Engineer: The target is the ArnR1-like winged helix-turn-helix domain-containing protein from Methanomicrobiales.

Target sequence: MSGRRTAFEIYWEILVFCRTPQSFTAIINRCDLNSKTGQEYLRFLVEKGYIVEVAEGDRIRYVATERAGEYTALFSSLYRKLFDAPPRFKL

Starting nanobody, numbered sequentially: QVQLVESGGGLVQPGGRLRLSCAASGFTSSILLMQWYRQSPGTERELVAAILVSVGITDYGDSVKGRFTISRDNAKTTVYLEMNSLKPEDTATYYCSALDEDGQYWGRGTQVTVSS

A model of the two together, with the target as the first chain:
């Protein structure tokens, strides 16, 4: 075990946090990411249709889609098989 | 009988390229996760790359990110590791691993040596 979060865990954390609308800054702070890494993960999630960008006035918010549930269910099942425990937020 | 057979290892110069293959056979349930690990003598195995098969999400070890790419052949249940810009510290035995509903399985490994 490497001791760092895998990309799978980071995607899970972002999608769980974004079940309600969240700013980019909130996401990187909540998920302990730098701006470059956060942009890369969010770009991927938007491309896959797991997150959508929503306008709230002059600001952009990120919201997990219904399709994101497919990923979070898959990851929870996998995590339980690997660690015999449900996944938890690091923070 | 479940088997994972790695191939494609060898001796290569620094800056060179290799492509590893892992042929999976005998699985009766869907493979959920496929991984490449590596190990040098006197160290613990370390994750190199992983792919969640159904969704195509990948993960990489920090030391190989940007240089290595994991992929899967949908037609043949073969996983590949494309290794570029190889360095002496990449020298190791590389192991394929797969996780299905029943458990985790390992190949025998293939040797990669990066040396002048």
């Amino acid at each position: 075990m490497s001791g760092r979060r895998t990309a799978f865990e980071i995607y899970w954390e972002i999608l769980v946090f974004c079940r309600t609308p969240q700013s980019f800054t909130a996401i990187i702070n909540r998920c302990d990411l730098n701006s470059k890494t956060g942009q890369e993960y969010l770009r991927f999630l938007v491309e896959k249709g797991y997150i959508v960008e929503v306008a709230e006035g002059d600001r952009i918010r990120y919201v997990a889609t219904e399709r994101a549930g497919e990923y979070t269910a898959l990851f929870s099942s996998l995590y339980r098989k690997l660690f015999d425990a449900p996944p938890r937020f690091k923070l | 009988q479940v088997q994972l057979v790695e191939s494609g290892g060898g001796l290569v110069q620094p800056g060179g390229r290799l492509r590893l293959s892992c042929a999976a056979s005998g699985f009766t349930s869907s493979i959920l996760l496929m991984q490449w690990y590596r190990q040098s003598p006197g160290t613990e195995r370390e994750l190199v790359a992983a792919i969640l098969v159904s969704v195509g999400i990948t993960d990489y070890g920090d030391s190989v990110k940007g240089r290595f790419t994991i992929s899967r052949d949908n037609a043949k249940t073969t996983v590949y590791l494309e290794m570029n810009s190889l360095k002496p510290e990449d020298t190791a035995t590389y192991y394929c691993s797969a996780l299905d509903e029943d458990g985790q399985y390992w190949g025998r490994g293939t040797q990669v040596t990066v040396s002048s």

Analyst: However plausible, the structures and binding effects described here are computed predictions, not measurements.

Engineer: The first candidate changes the binder's L to T at position 32, in CDR1, and I to A at position 57, in CDR2. L32 touches target K81, and I57 rests against target F8, Y11, F44 and Y71. I'm curious whether this holds the target more firmly.

Analyst: Yes, more firmly by prediction, so it becomes the current lead. T32 meets target L74, while A57 loses only Y71. Binder D100 gains a backbone hydrogen bond to target K81, though binder R72 approaches the like-charged target K48. Smaller side chains may ease the fit, but neither mutation can be credited alone.

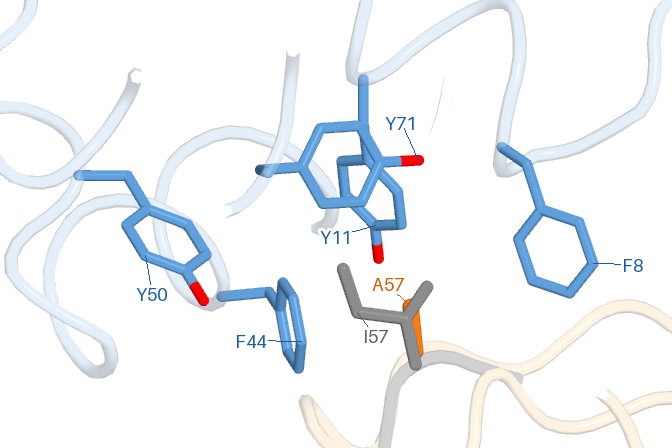
I to A at position 57, with the old side chain gray, the new one orange, and target F8, Y11, F44, Y50 and Y71 blue. Throughout, dashed lines are the polar contacts of just the one model drawn; the discussion ignores those that don't recur across predictions.

Engineer: Binder A57 touches target F8, Y11 and F44. What's the likely effect of A to V at position 57?

Analyst: Likely a loss in binding, so alanine stays. Valine keeps those contacts and regains target Y71, but its branched side chain may crowd this aromatic patch.

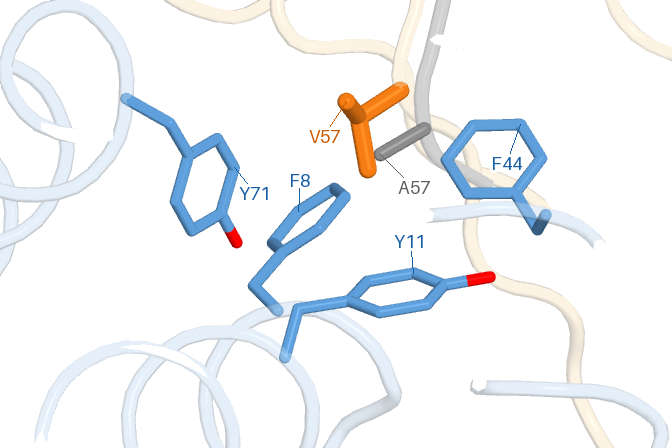
A to V at position 57, beside target F8, Y11, F44 and Y71.

Engineer: Binder Q35, in CDR1, has no consistent target contact, and I51, in CDR2, grazes target F8. Does Q to Y at position 35 with I to M at position 51 make a stronger binder?

Analyst: No, it's predicted to be far weaker, and no reliable bound arrangement emerges. Either mutation might disturb the nanobody's own packing, but the contacts don't settle it.

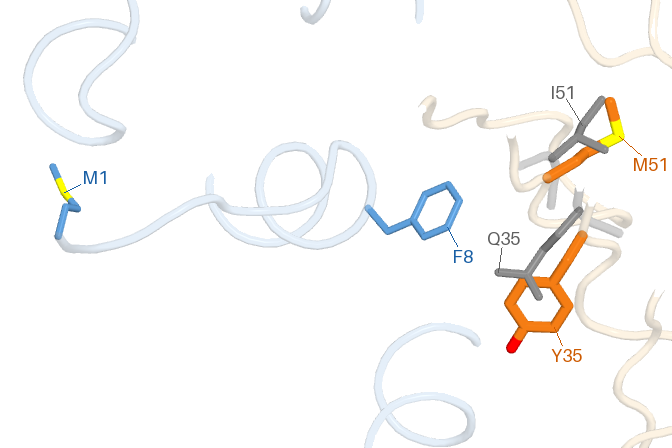
I to M at position 51 and Q to Y at position 35, with target M1 and F8.

Engineer: Binder D102, in CDR3, makes no lasting contact with the target. What's D to L at position 102 likely to do to binding?

Analyst: Likely nothing, and the current lead stands. Leucine doesn't engage the target either, so the position probably lies outside the interface.

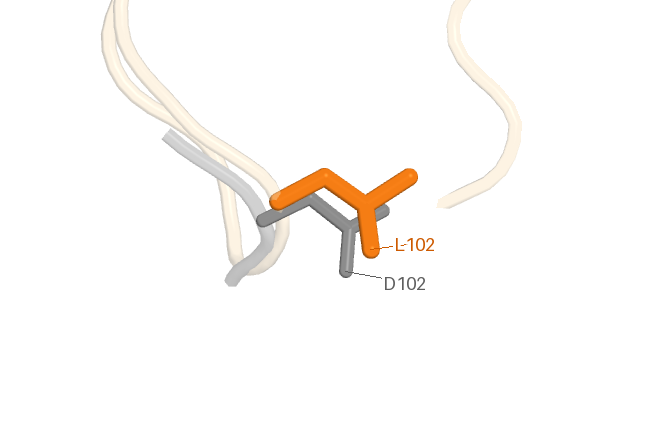
D to L at position 102, with no target residue near enough to draw.

Engineer: Binder D59, in CDR2, forms a salt bridge with target R4, touches T6, A7 and F8, and hydrogen-bonds to A7's backbone. Binder L99, in CDR3, touches target L78. Would D to N at position 59 with L to G at position 99 leave the target bound more firmly?

Analyst: No, far less firmly in the prediction, with no dependable placement of the binder. Asparagine removes the charge facing target R4, and glycine removes a hydrophobic side chain. Either could be responsible.

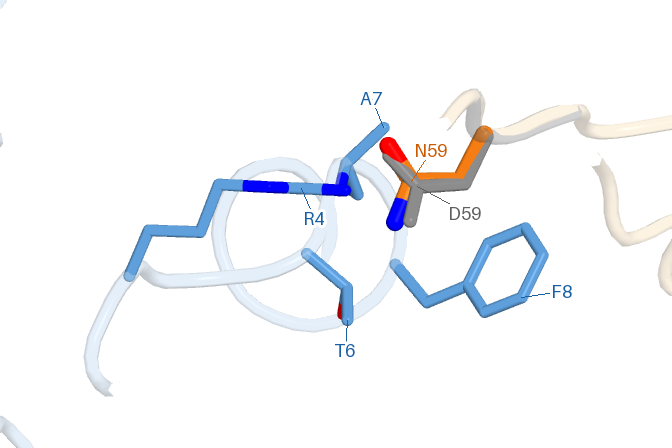
D to N at position 59, laid onto the earlier design's pose, with target R4, T6, A7 and F8.

Engineer: In CDR1, T32 touches target L74, and L33 touches target F8 and L78. What's the likely effect of T to N at position 32 with L to V at position 33?

Analyst: Likely a loss, so neither is kept. Both new residues touch target L78, but their predecessors' contacts with L74 and F8 disappear, and binder L99 loses L78. Valine may be too short to reach F8, though its effect isn't isolated.

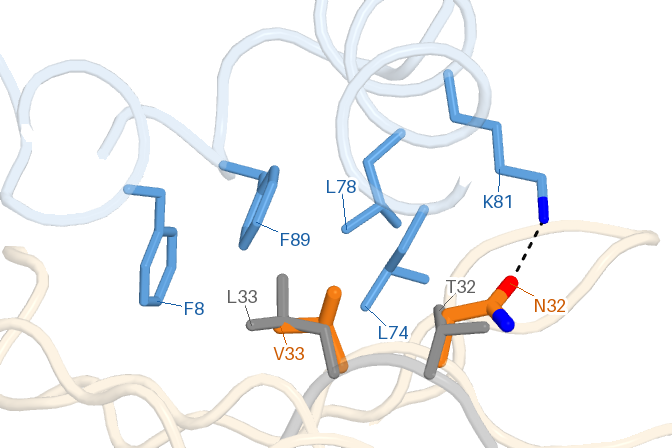
L to V at position 33 and T to N at position 32, with target F8, L74, L78, K81 and F89.

Engineer: Binder L99 lies against target L78. Is the candidate with L to F at position 99 a stronger binder?

Analyst: No, it's expected to bind about as well, so leucine stays. The ring meets target L82 instead, and binder D100 loses its backbone hydrogen bond to target K81. This looks like an exchange of contacts without net benefit.

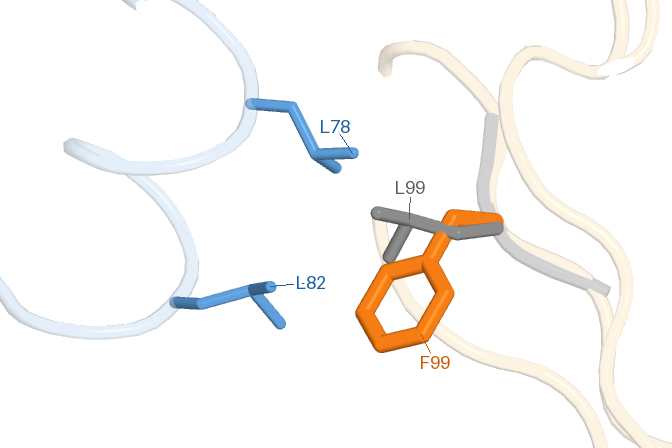
L to F at position 99, beside target L78 and L82.

Engineer: Binder T58, in CDR2, only brushes target A7 and F8. What's T to F at position 58 likely to do to binding?

Analyst: Likely enhance it, and this becomes the current lead. F58 still only brushes those residues, but other contacts shift. Binder L52 gains target L74, and binder V55 trades L74 for target F44 and Y50. Binder A57 loses target Y11, and binder D62 loses its salt bridge to target R4. The benefit may come indirectly, from how CDR2 sits.

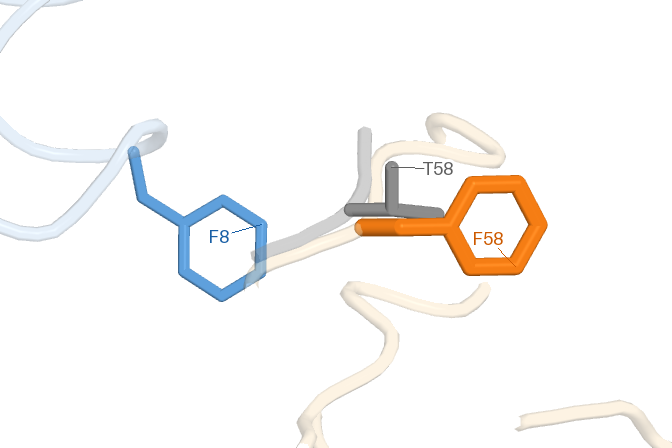
T to F at position 58, near target F8.

Engineer: Binder L99 now touches target L78 and L82, while D100 grazes target K81. I'd like to know whether L to N at position 99 with D to E at position 100 holds the target more firmly.

Analyst: No, the predicted hold is far weaker. N99 only skims the target leucines, and E100 has no stable contact. Binder V55 loses target F44, although binder D62 regains its salt bridge to target R4. A polar amide probably suits those leucines poorly, but the glutamate may also contribute.

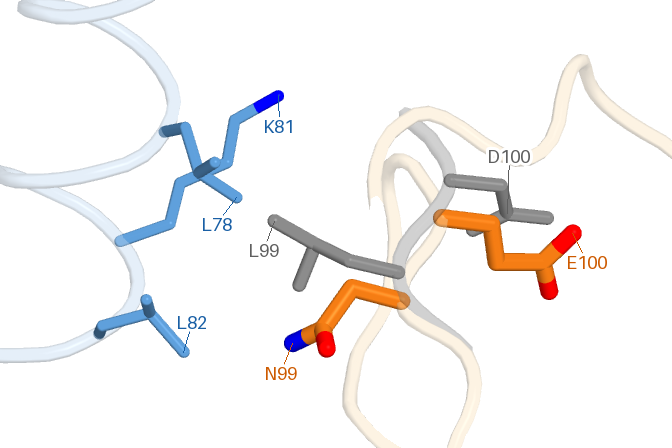
L to N at position 99 and D to E at position 100, with target L78, K81 and L82.

Engineer: With F58 in place and binder L99 against target L78 and L82, what's the likely effect of L to F at position 99?

Analyst: Likely a large loss. F99 touches the same leucines, but binder L52 loses target L74. The mutation is neutral without F58, so the shifted interface may leave less room for a ring here.

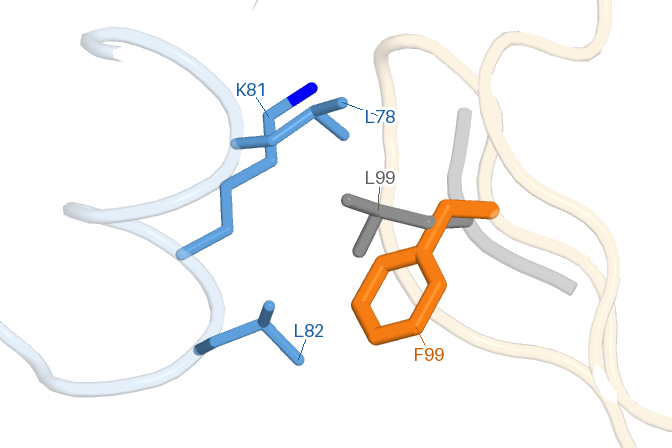
L to F at position 99, with target L78, K81 and L82.

Engineer: Binder S54, in CDR2, lightly touches target L74. Does S to A at position 54 give a stronger binder?

Analyst: No, a weaker one by prediction. Alanine has no consistent target contact. The serine hydroxyl may support the loop's shape, since losing so faint a contact explains little.

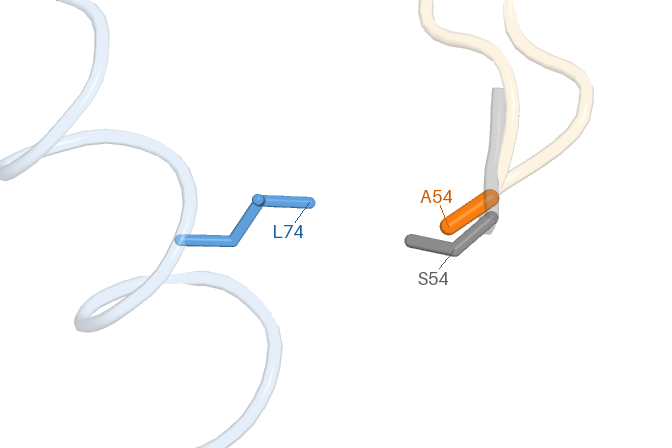
S to A at position 54, near target L74.

Engineer: Binder D100 makes only glancing contact with target K81. What's D to A at position 100 likely to do to binding?

Analyst: Likely diminish it greatly. A100 still grazes K81 and binder A57 regains target Y11, but binder L99 loses target L78. Aspartate may help position CDR3, or offer a favorable charge near the lysine.

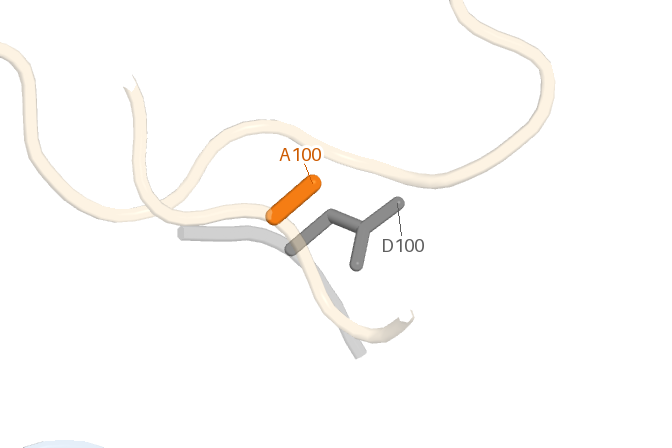
D to A at position 100, with no target residue close enough to show.

Engineer: Binder D59 still pairs with target R4, touches T6, A7 and F8, and hydrogen-bonds to A7's backbone. I'm curious whether D to M at position 59 leaves the target bound more firmly.

Analyst: No, far less firmly as modelled, and the binder finds no convincing position. Methionine can't form the salt bridge and is a poor hydrogen-bond partner. Together with the asparagine candidate, this suggests the carboxylate matters.

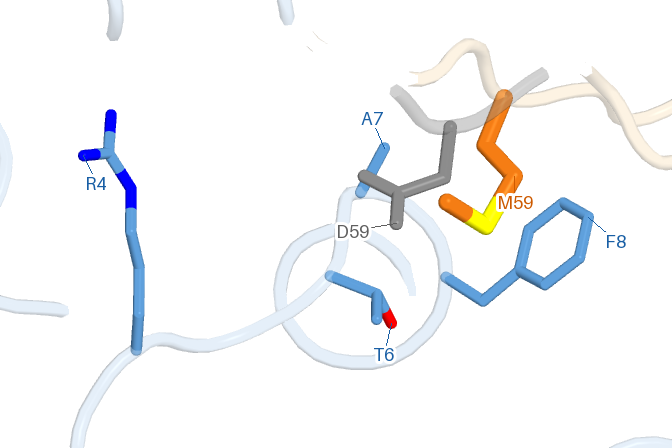
D to M at position 59, with target R4, T6, A7 and F8.

Engineer: Binder V55, in CDR2, sits against target F44, Y50 and Y71, with a backbone hydrogen bond to target K48. What's the likely effect of V to K at position 55?

Analyst: Likely a large loss, with no trustworthy bound structure. Lysine probably pays for putting a charge into an aromatic patch beside the positive target K48.

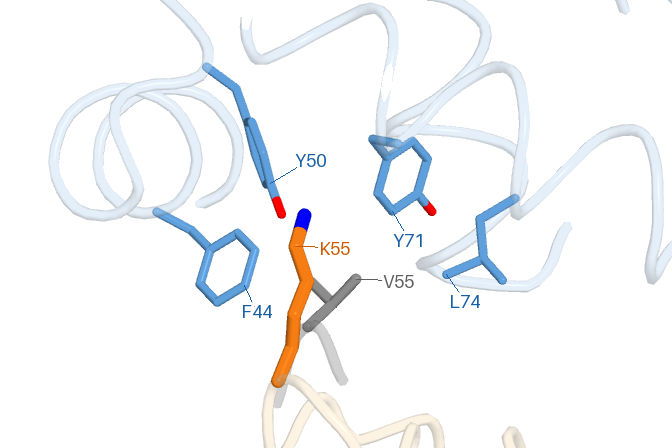
V to K at position 55, laid onto the earlier design's pose, with target F44, Y50, Y71 and L74.

Engineer: Binder L52, in CDR2, contacts target F8, Y71 and L74. Is the candidate with L to F at position 52 a stronger binder?

Analyst: Yes, it's predicted to be stronger and becomes the current lead. F52 keeps those contacts and reaches target F75 and L78. The larger ring appears to fill a hydrophobic hollow that leucine leaves partly empty.

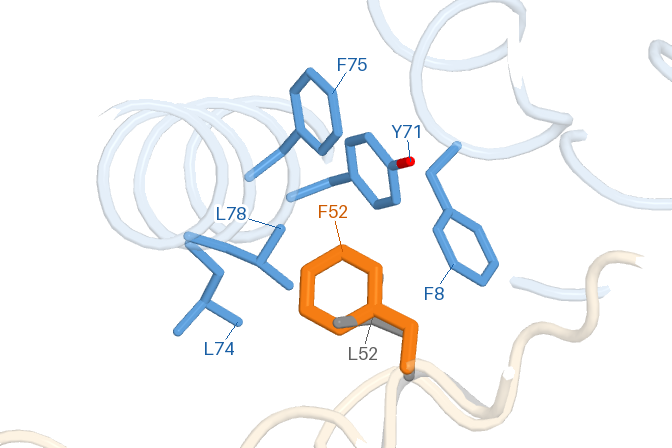
L to F at position 52, among target F8, Y71, L74, F75 and L78.

Engineer: Binder V55 now touches target Y50 and Y71 and keeps its backbone bond to K48, while binder F58 skims target A7 and F8. What are V to E at position 55 and F to W at position 58 likely to do to binding?

Analyst: Likely diminish it greatly, leaving the binder's placement uncertain. As with lysine, a charge at position 55 may be unwelcome, though the bulkier tryptophan could also be at fault.

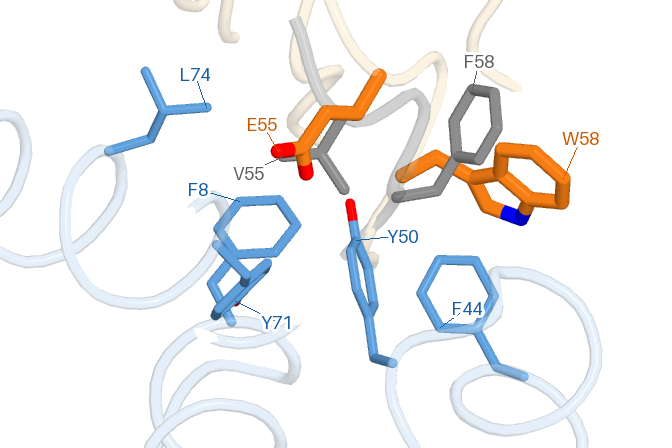
V to E at position 55 and F to W at position 58, laid onto the earlier design's pose, with target F8, F44, Y50, Y71 and L74.

Engineer: Binder I51 just brushes target F8. Would I to Y at position 51 hold the target more firmly than the current lead does?

Analyst: No, far less firmly by prediction. Y51 has no lasting target contact, and the binder docks differently. Isoleucine may brace CDR2 from within, where tyrosine would fit poorly.

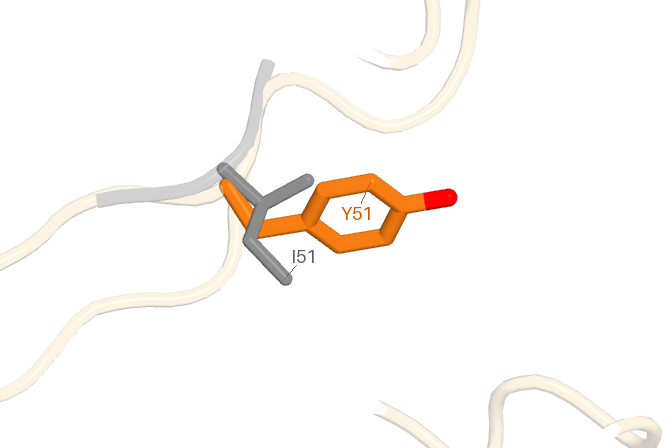
I to Y at position 51, with the old binder laid onto the new pose and no target residue near enough to draw.

Engineer: Which design comes out best overall?

Analyst: The one carrying L to T at position 32, L to F at position 52, I to A at position 57 and T to F at position 58. It's predicted to bind far better than the starting nanobody, with a confidently modelled interface.

Final sequence: QVQLVESGGGLVQPGGRLRLSCAASGFTSSITLMQWYRQSPGTERELVAAIFVSVGAFDYGDSVKGRFTISRDNAKTTVYLEMNSLKPEDTATYYCSALDEDGQYWGRGTQVTVSS

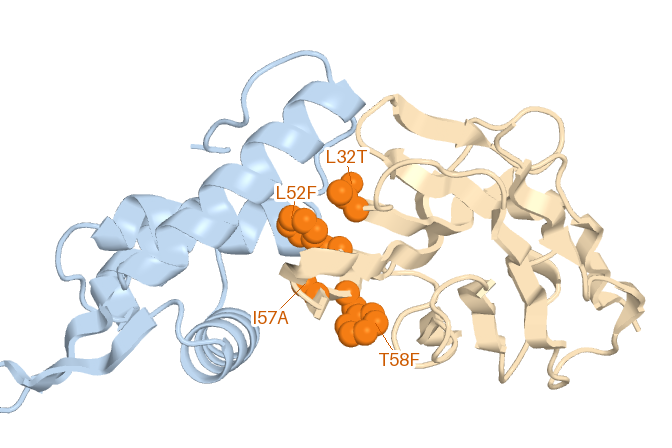
The whole final complex, with the target pale blue, the binder pale orange, and side chains that differ from the start as orange spheres.

Engineer: What does this target want from a binder?

Analyst: The predictions favor hydrophobic cover for its helices, mostly from CDR2, next to a charged anchor. Binder L33, A50, F52 and A57 gather around target F8, with the aromatic F52 extending to Y71, L74, F75 and L78. Binder D59 supplies the anchor at target R4 and A7, and binder Y60 adds a backbone hydrogen bond to R4.

They also favor a compact nonpolar residue at binder position 55, alanine over valine at 57, and leucine at 99 against target L78, K81 and L82. Binder I51, S54, F58 and D100 are preferred despite little direct contact, perhaps because they shape the loops.

They disfavor removing the acid at binder position 59 or 100, adding charge at 55, and putting tyrosine at 51. At 99, phenylalanine is costly once F58 is present, while glycine and asparagine are suspect, though each appears only alongside another mutation.